Researcher: The site we want to cover is chemically mixed. Greasy and aromatic side chains sit among acids and bases, so a binder has to bury oily surface while placing each charge near an opposite one. The target is a putative acetyltransferase from Vibrio, and the binder is a small helical protein of 66 residues.
Target sequence: MDTVITTLNDSDKDNVFDLLTDPGVMRFLGPRRALTLAEAEEWFESAQFEKDRFPFRCAKSGELVGFCGMKIIEGKRDFGYFIRKKFWGKGLAKQMCQLALSQLSRRYDLSTFHIFIAENNIASQKVAQSLGWVKQKPYQNDHESGHLYQIVQE
Starting binder: DVELTRAQARDIRRRWEVLKAERRAEGLTLEEILEEFAEIIKEEYGIEDLEEAFQAVLDVVYSLWD

Co-folded model of the target and the binder:
Amino acid sequence: MDTVITTLNDSDKDNVFDLLTDPGVMRFLGPRRALTLAEAEEWFESAQFEKDRFPFRCAKSGELVGFCGMKIIEGKRDFGYFIRKKFWGKGLAKQMCQLALSQLSRRYDLSTFHIFIAENNIASQKVAQSLGWVKQKPYQNDHESGHLYQIVQE
Amino acid sequence: DVELTRAQARDIRRRWEVLKAERRAEGLTLEEILEEFAEIIKEEYGIEDLEEAFQAVLDVVYSLWD
């Protein structure tokens, strides 16, 4: 199954709500709970202004898959992604990361990028391993303990 | 690049909720409120570029990973 970078439009709203109101998806994201529909709608509105986070579509169906990109907070270039549950276990996280990093490499030195992965987020740890990212020091964010991973480009 | 401290990010998150509630009640759009807040943050934190301040605010208040 293949995914492509796209632009977000109003027809994607229900799929964004599906993503953000799913407690399984949100387990390691944001407030670590499903968002309310009001919160999800506001997030959808805000997503149109983001420049370094990309929406992704299923190449075959055109359906929104998820988001992948970078933000800068607390002096770090912090990489991340999240995917609708129906698209889990299909190799899409790796593809999204590769495509997002290819785009971001046009503006940024990717060696400055890191991603935090919680200790009990086994799926994301496997994605990091498959991409050859380097597990670094232990780290604790406001929600859980885990490790920082150094982004590595081929 | 804008590099916010942890204390600055915490300040931005708290103040955002207050401003957003006030301006929504006045009928402003999310974009208008974000623009106003970015200008405030830009001035208070000595950020040179408004677009960088806007993106820094977005990263703090609407990011889903950390």

Modeller: Every pose and every verdict on binding here comes from structure prediction; none of it is measured. The starting model has three helices. Binder Leu30, Leu34, Phe54 and Leu58 gather around target Phe49, binder Arg24 and Lys20 face target acids, and the C-terminal tail lies along a target strand.

Researcher: Round one changes that tail with p.Leu64Val and p.Trp65Tyr. Binder Leu64 packs on target Trp43 and Phe82 and pairs backbone to backbone with Gly30. Trp65 covers a broad stretch from Arg53 to Phe82, with hydrogen bonds at Lys71 and Asp78. Is the pair favourable or unfavourable for binding?

Modeller: Unfavourable, by a large predicted margin. The model finds no placement it can trust, so there are no new contacts to read. Both side chains shrink, which may cost buried surface, but the two effects can't be separated.

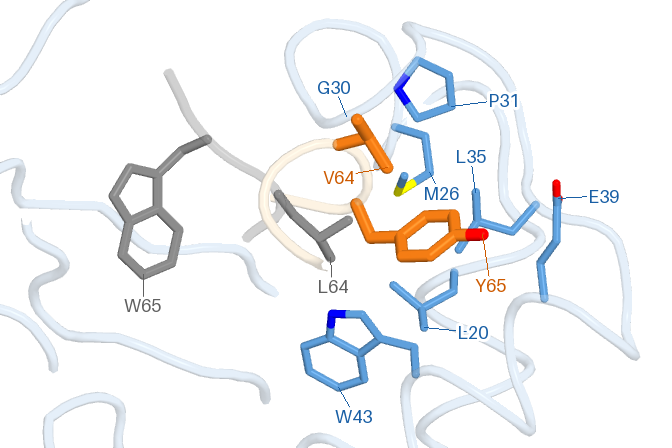
Close-up of p.Leu64Val and p.Trp65Tyr laid onto the earlier design's pose, near target Leu20, Met26, Leu35 and Trp43, with the old side chains gray, the new ones orange and the target's residues blue. Dashes in these pictures mark polar contacts in a single prediction; the text follows the consensus of the predictions, so the two can differ.

Researcher: The starting design stays the reference, then. Round two pairs p.Arg13Tyr, on helix 1, with p.Asp66Leu at the C-terminus. Arg13 only grazes target Ile73, while Asp66 forms a salt bridge with target Arg32. Affinity-enhancing, affinity-reducing or affinity-neutral?

Modeller: Affinity-reducing, and strongly so in the prediction. The binder shifts on the target. Leu66 now packs on Met26 and Trp43, and Tyr13 finds no steady partner. Leucine can't replace the charge pairing with Arg32, which probably contributes, though the second mutation clouds the picture.

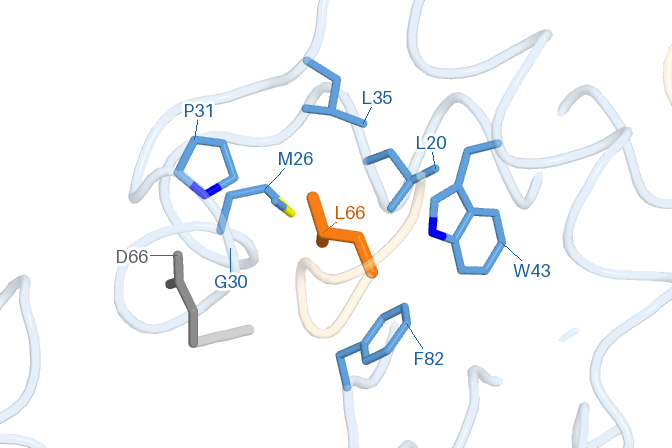
Close-up of p.Asp66Leu, with the old binder laid onto the new pose, near target Met26, Trp43 and Phe82.

Researcher: Round three keeps p.Arg13Tyr but joins it to p.Leu64Phe, replacing the leucine that sits against Trp43 and Phe82. Is binding to the target preserved?

Modeller: No, it's predicted to be much reduced, again without a dependable pose. Phenylalanine is bulkier than leucine and may not fit that spot, but p.Arg13Tyr is present too, so the cause stays open.

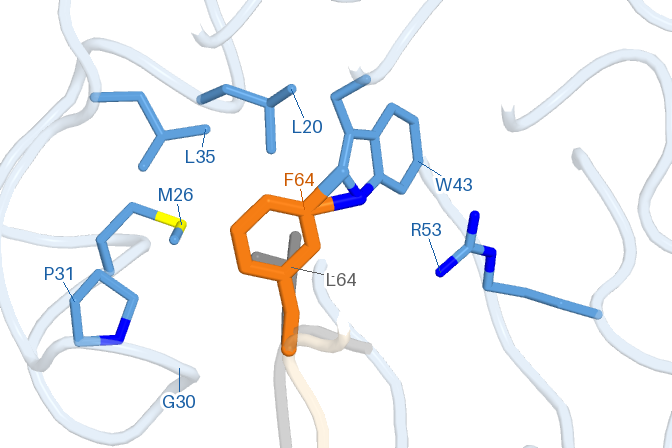
Close-up of p.Leu64Phe, near target Leu20, Met26, Trp43 and Arg53.

Researcher: Round four, still from the starting design, combines p.Glu3Phe in the N-terminal loop with p.Trp65Thr in the tail. Glu3 packs on target Gly75, and Trp65 has the broad contacts we listed. What is the expected affinity change?

Modeller: An increase, a plain one, so this becomes the best design so far. Phe3 now packs on target Ile72 as well as Gly75. Thr65 touches less than the tryptophan did, but it hydrogen-bonds to Asp78 and packs on Gly80 and Phe82. An oily ring against Ile72 is a plausible gain, but the model doesn't say how the credit divides.

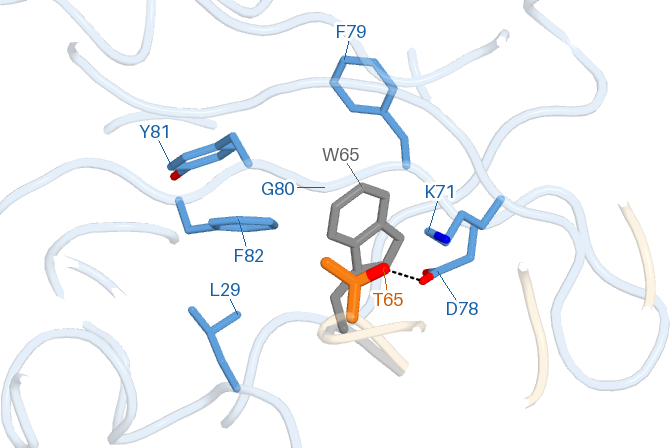
Close-up of p.Trp65Thr, near target Lys71, Asp78, Gly80 and Phe82.

Researcher: Round five builds on that with p.Leu30Met on helix 2 and p.Asp59Pro on helix 3. Leu30 packs on target Glu42, Glu45 and Ser46. Asp59 packs on Lys71 and hydrogen-bonds to the backbone of Ile72, though it also sits near the like-charged Glu50. Does the pair raise, lower or preserve binding?

Modeller: It lowers it, with a large predicted loss and no reliable pose. Proline is a poor fit inside a helix and can't offer aspartate's charge to Lys71, so it's the likelier culprit, but that's an inference.

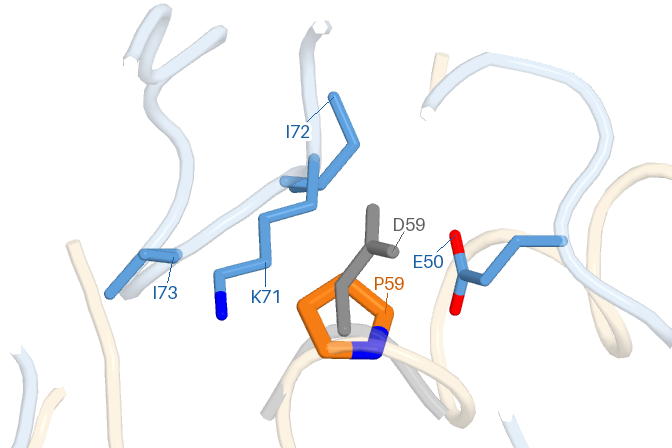
Close-up of p.Asp59Pro, near target Glu50, Lys71, Ile72 and Ile73.

Researcher: Round six takes p.Arg24His on helix 1 and p.Tyr62Asn near the end of helix 3. Arg24 forms salt bridges with target Glu42 and Glu45. Tyr62 hydrogen-bonds to Glu42, packs on Glu42, Trp43 and Ser46, and its backbone bonds to Trp43. Would this variant bind better or worse than the best design so far?

Modeller: Worse than the reference, and far worse by prediction. His24 keeps no lasting contact. Asn62 actually gains hydrogen bonds, to Ser46 and Arg53, and still packs on Trp43. The lost salt bridges and the missing aromatic ring may matter more than those gains.

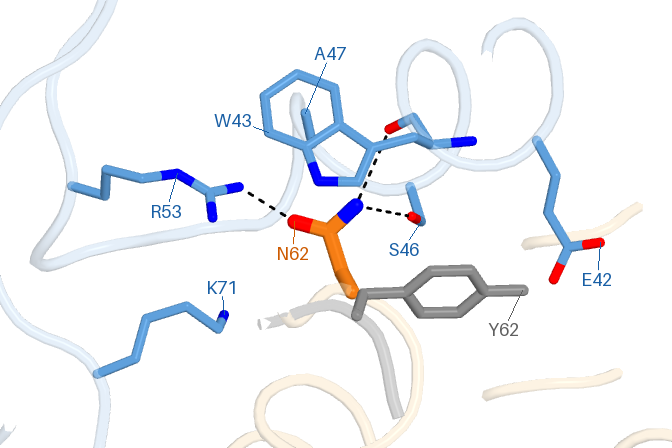
Close-up of p.Tyr62Asn, near target Glu42, Trp43, Ser46 and Arg53.

Researcher: Round seven tries p.Tyr62Leu alongside p.Arg6Pro. Arg6, on helix 1, packs on target Glu74 and pairs with its charge. Favourable or unfavourable?

Modeller: Unfavourable, with another large predicted drop. Pro6 holds nothing steadily, and Leu62 keeps Ser46 but loses Glu42 and Trp43. Leucine has no hydroxyl to bond with Glu42, and proline has no charge for Glu74, so either change could hurt.

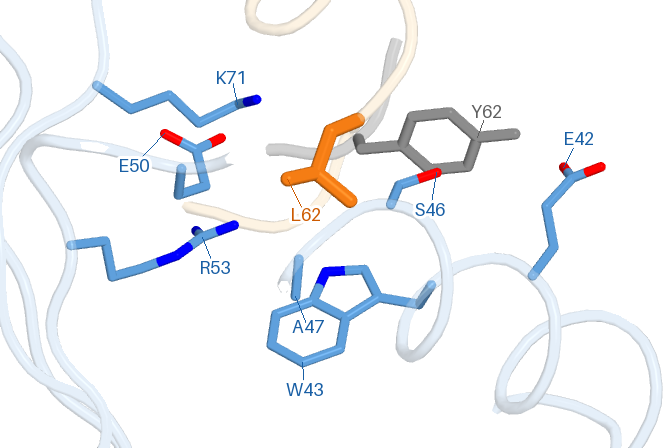
Close-up of p.Tyr62Leu, near target Glu42, Trp43, Ser46 and Lys71.

Researcher: Round eight repeats p.Tyr62Leu, this time with p.Asp66Val. In the current best, Asp66 has its salt bridge to target Arg32 and a backbone hydrogen bond to Asp78. How would you categorise the pair?

Modeller: Affinity-reducing, again by a wide predicted margin. Here Leu62 does pack on Trp43, Ser46 and Glu50, but the bond to Glu42 is gone, and Val66 keeps no steady contact. Swapping two polar groups for oily ones seems to leave charged target residues unanswered.

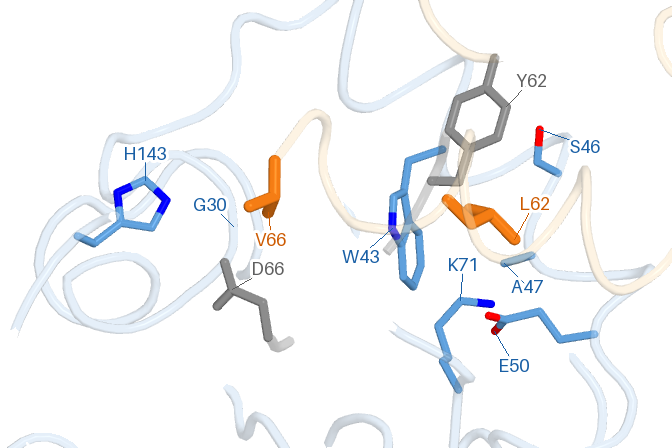
Close-up of p.Tyr62Leu and p.Asp66Val, near target Gly30, Trp43, Ser46 and Glu50.

Researcher: Round nine puts a positive charge there with p.Tyr62Arg, plus p.Glu31Asp on helix 2, where Glu31 packs on target Phe49. Is binding preserved?

Modeller: No, it's sharply reduced in the prediction, and the pose can't be trusted. Arginine could in principle attract Glu42, but it lacks tyrosine's ring for Trp43. Without a usable pose, that's as far as the reasoning goes.

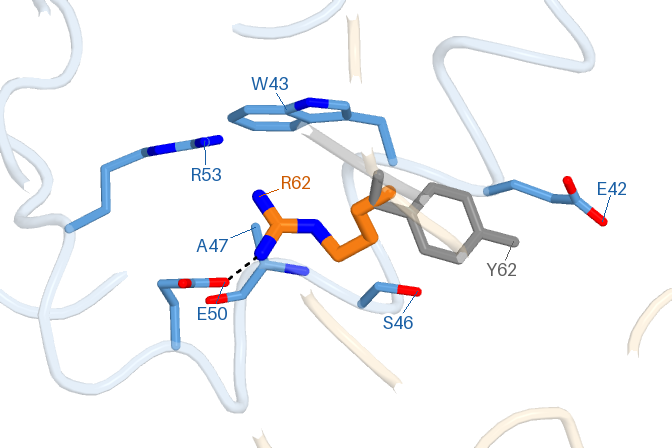
Close-up of p.Tyr62Arg, near target Glu42, Trp43, Ser46 and Glu50.

Researcher: Round ten tests p.Phe3Met and p.Leu58Gln. Phe3 packs on target Ile72 and Gly75, while Leu58, on helix 3, packs on Phe49 and Glu50. What affinity change do you expect?

Modeller: A decrease, plain rather than drastic. Met3 keeps Gly75 but loses Ile72. Gln58 still packs on Phe49 and adds hydrogen bonds to Ser46. A polar side chain beside Phe49 is probably a poor trade, though p.Phe3Met may share the blame.

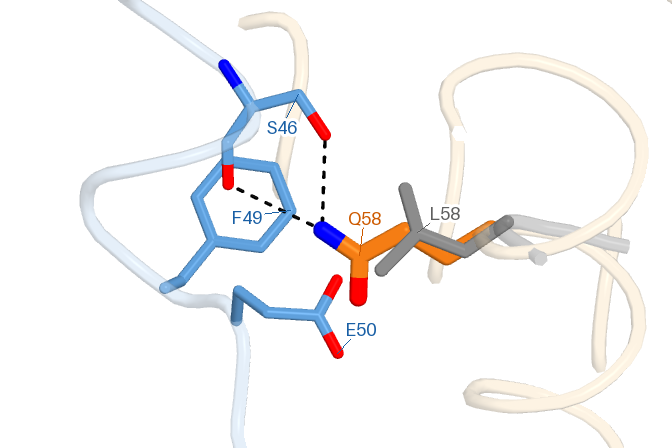
Close-up of p.Leu58Gln, near target Ser46, Phe49 and Glu50.

Researcher: Round eleven lengthens two acids, p.Asp1Glu and p.Asp59Glu. Asp1 packs on target Ile72 and pairs with Arg77; Asp59 has the Lys71 and Ile72 contacts from before. Does this raise, lower or preserve binding?

Modeller: It preserves it; the prediction is about level, so the reference doesn't change. Both glutamates reproduce the aspartates' contacts, which fits the charge being kept.

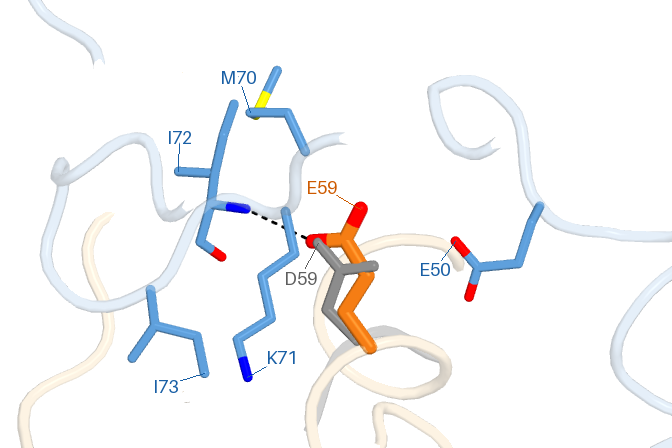
Close-up of p.Asp59Glu, near target Glu50, Lys71, Ile72 and Ile73.

Researcher: Round twelve joins p.Ala9Asp on helix 1, where Ala9 has no steady target contact, with p.Asp66Asn, which gives up the charge facing Arg32. Better or worse than the reference?

Modeller: Better, plainly, in the prediction, and it becomes the best design so far. Asp9 hydrogen-bonds to the backbone of target Glu74. Asn66 bonds to Glu74, packs on Ile73, and keeps Arg32 through its own backbone. A neutral amide can sit beside acidic Glu74 without repulsion, which may help, but the two mutations arrive together.

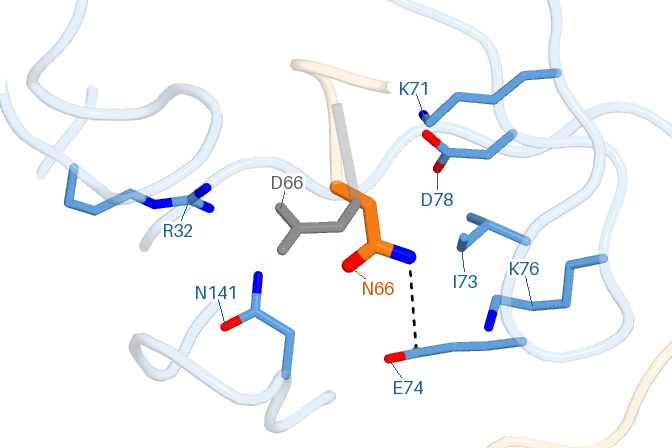
Close-up of p.Asp66Asn, near target Arg32, Ile73, Glu74 and Asp78.

Researcher: Round thirteen goes to the cluster around target Phe49 with p.Leu34Gln on helix 2 and p.Leu58Phe on helix 3. Both leucines pack on that ring. Favourable or not?

Modeller: Unfavourable, by a large predicted margin, with no credible pose. Glutamine puts polarity into an oily cluster and phenylalanine adds bulk; either could disturb the packing.

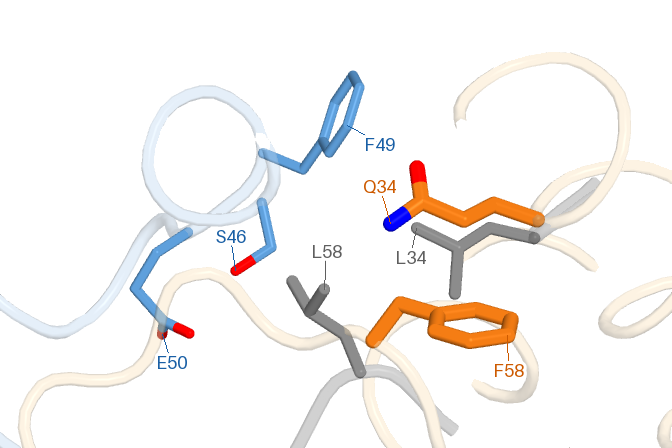
Close-up of p.Leu58Phe and p.Leu34Gln laid onto the earlier design's pose, near target Ser46, Phe49 and Glu50.

Researcher: Round fourteen restores the acid with p.Asn66Asp and adds p.Val2Asp, where Val2 just brushes target Ile72. Enhancing, reducing or neutral?

Modeller: Affinity-reducing, strongly so as modelled. Asp66 now lies close to like-charged Glu74 and loses Arg32, while Asp2 makes no steady contact. Repulsion at Glu74 is a reasonable suspect, with p.Val2Asp a possible accomplice.

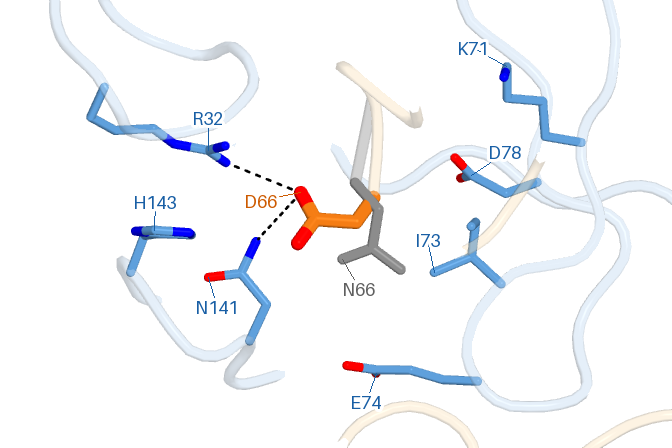
Close-up of p.Asn66Asp, near target Arg32, Ile73, Glu74 and Asp78.

Researcher: Round fifteen reverses a charge with p.Glu31Lys, where Glu31 packs on Phe49, and adds p.Val57Ile on helix 3, which has no steady target contact. Is binding preserved?

Modeller: Yes, essentially preserved in the prediction, so the reference stands. Lys31 still packs on Phe49, and Ile57 remains out of contact. The charge at position 31 seems to matter little here.

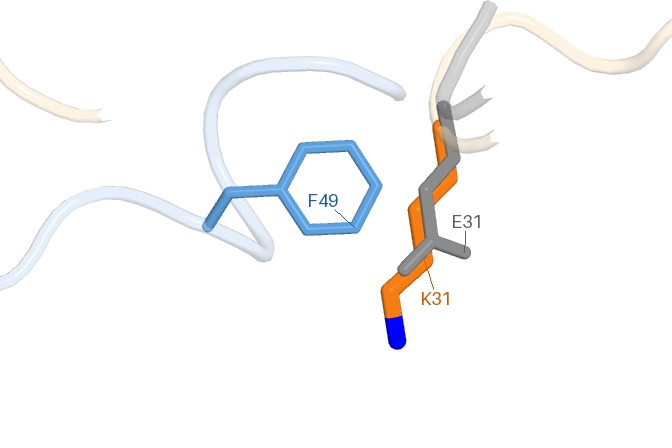
Close-up of p.Glu31Lys, near target Phe49.

Researcher: Round sixteen pairs p.Leu58Asp with p.Val60Thr, both on helix 3. Leu58 packs on target Phe49, and Val60 on Ile73. What change do you expect?

Modeller: A decrease, and a large one by prediction. Asp58 gains a salt bridge with Lys71 but sits near like-charged Glu50 and leaves Phe49. Thr60 loses Ile73. Trading oily contacts for polar groups probably costs more than the new salt bridge returns.

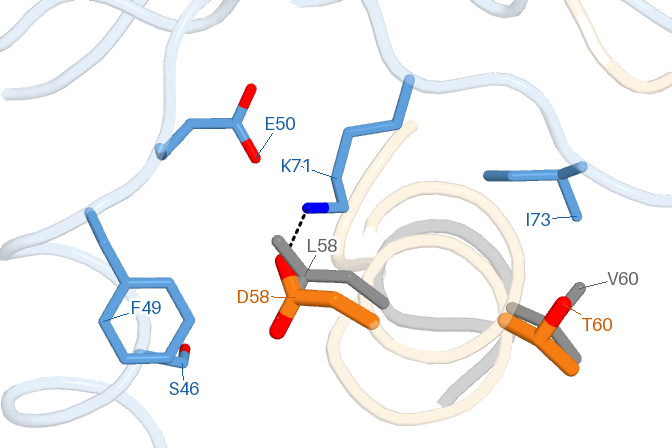
Close-up of p.Leu58Asp and p.Val60Thr, near target Phe49, Glu50, Lys71 and Ile73.

Researcher: So which design finishes on top?

Modeller: The one from round twelve, carrying p.Glu3Phe, p.Ala9Asp, p.Trp65Thr and p.Asp66Asn. It is predicted to bind far better than the start.
Final design: DVFLTRAQDRDIRRRWEVLKAERRAEGLTLEEILEEFAEIIKEEYGIEDLEEAFQAVLDVVYSLTN

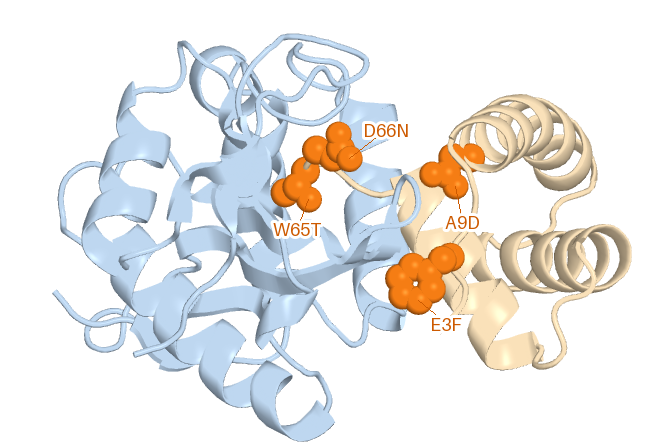
The whole final complex, with the target pale blue, the binder pale orange and the side chains that differ from the start shown as orange spheres.

Researcher: What does this target want from a binder?

Modeller: Around target Phe49, the predictions favor oily side chains, with leucine at 34 and 58. Glutamine, phenylalanine and aspartate at 58 all come out worse, though always with a partner mutation. At 62 they favor tyrosine, which offers both a ring for Trp43 and a hydrogen bond for Glu42; asparagine, leucine and arginine all fall far behind, also in pairs. Leucine looks best at 64, where neither valine nor phenylalanine holds up in its pair.

Charge needs matching. Arg6 and Arg24 face target acids, and the pairs that remove them lose badly. An acid at 1 and 59 suits Arg77 and Lys71, and its length seems unimportant.

At the edges, the predictions favor phenylalanine at 3, against Ile72, and a small polar threonine at 65. Asparagine at 66, beside Glu74, does better than aspartate, leucine or valine in the pairs tried. What to avoid is polar groups in the Phe49 cluster, proline in the contacting helices, and acids crowding target acids without a compensating contact. Since nearly every lesson rests on paired mutations, single changes would be the way to test them.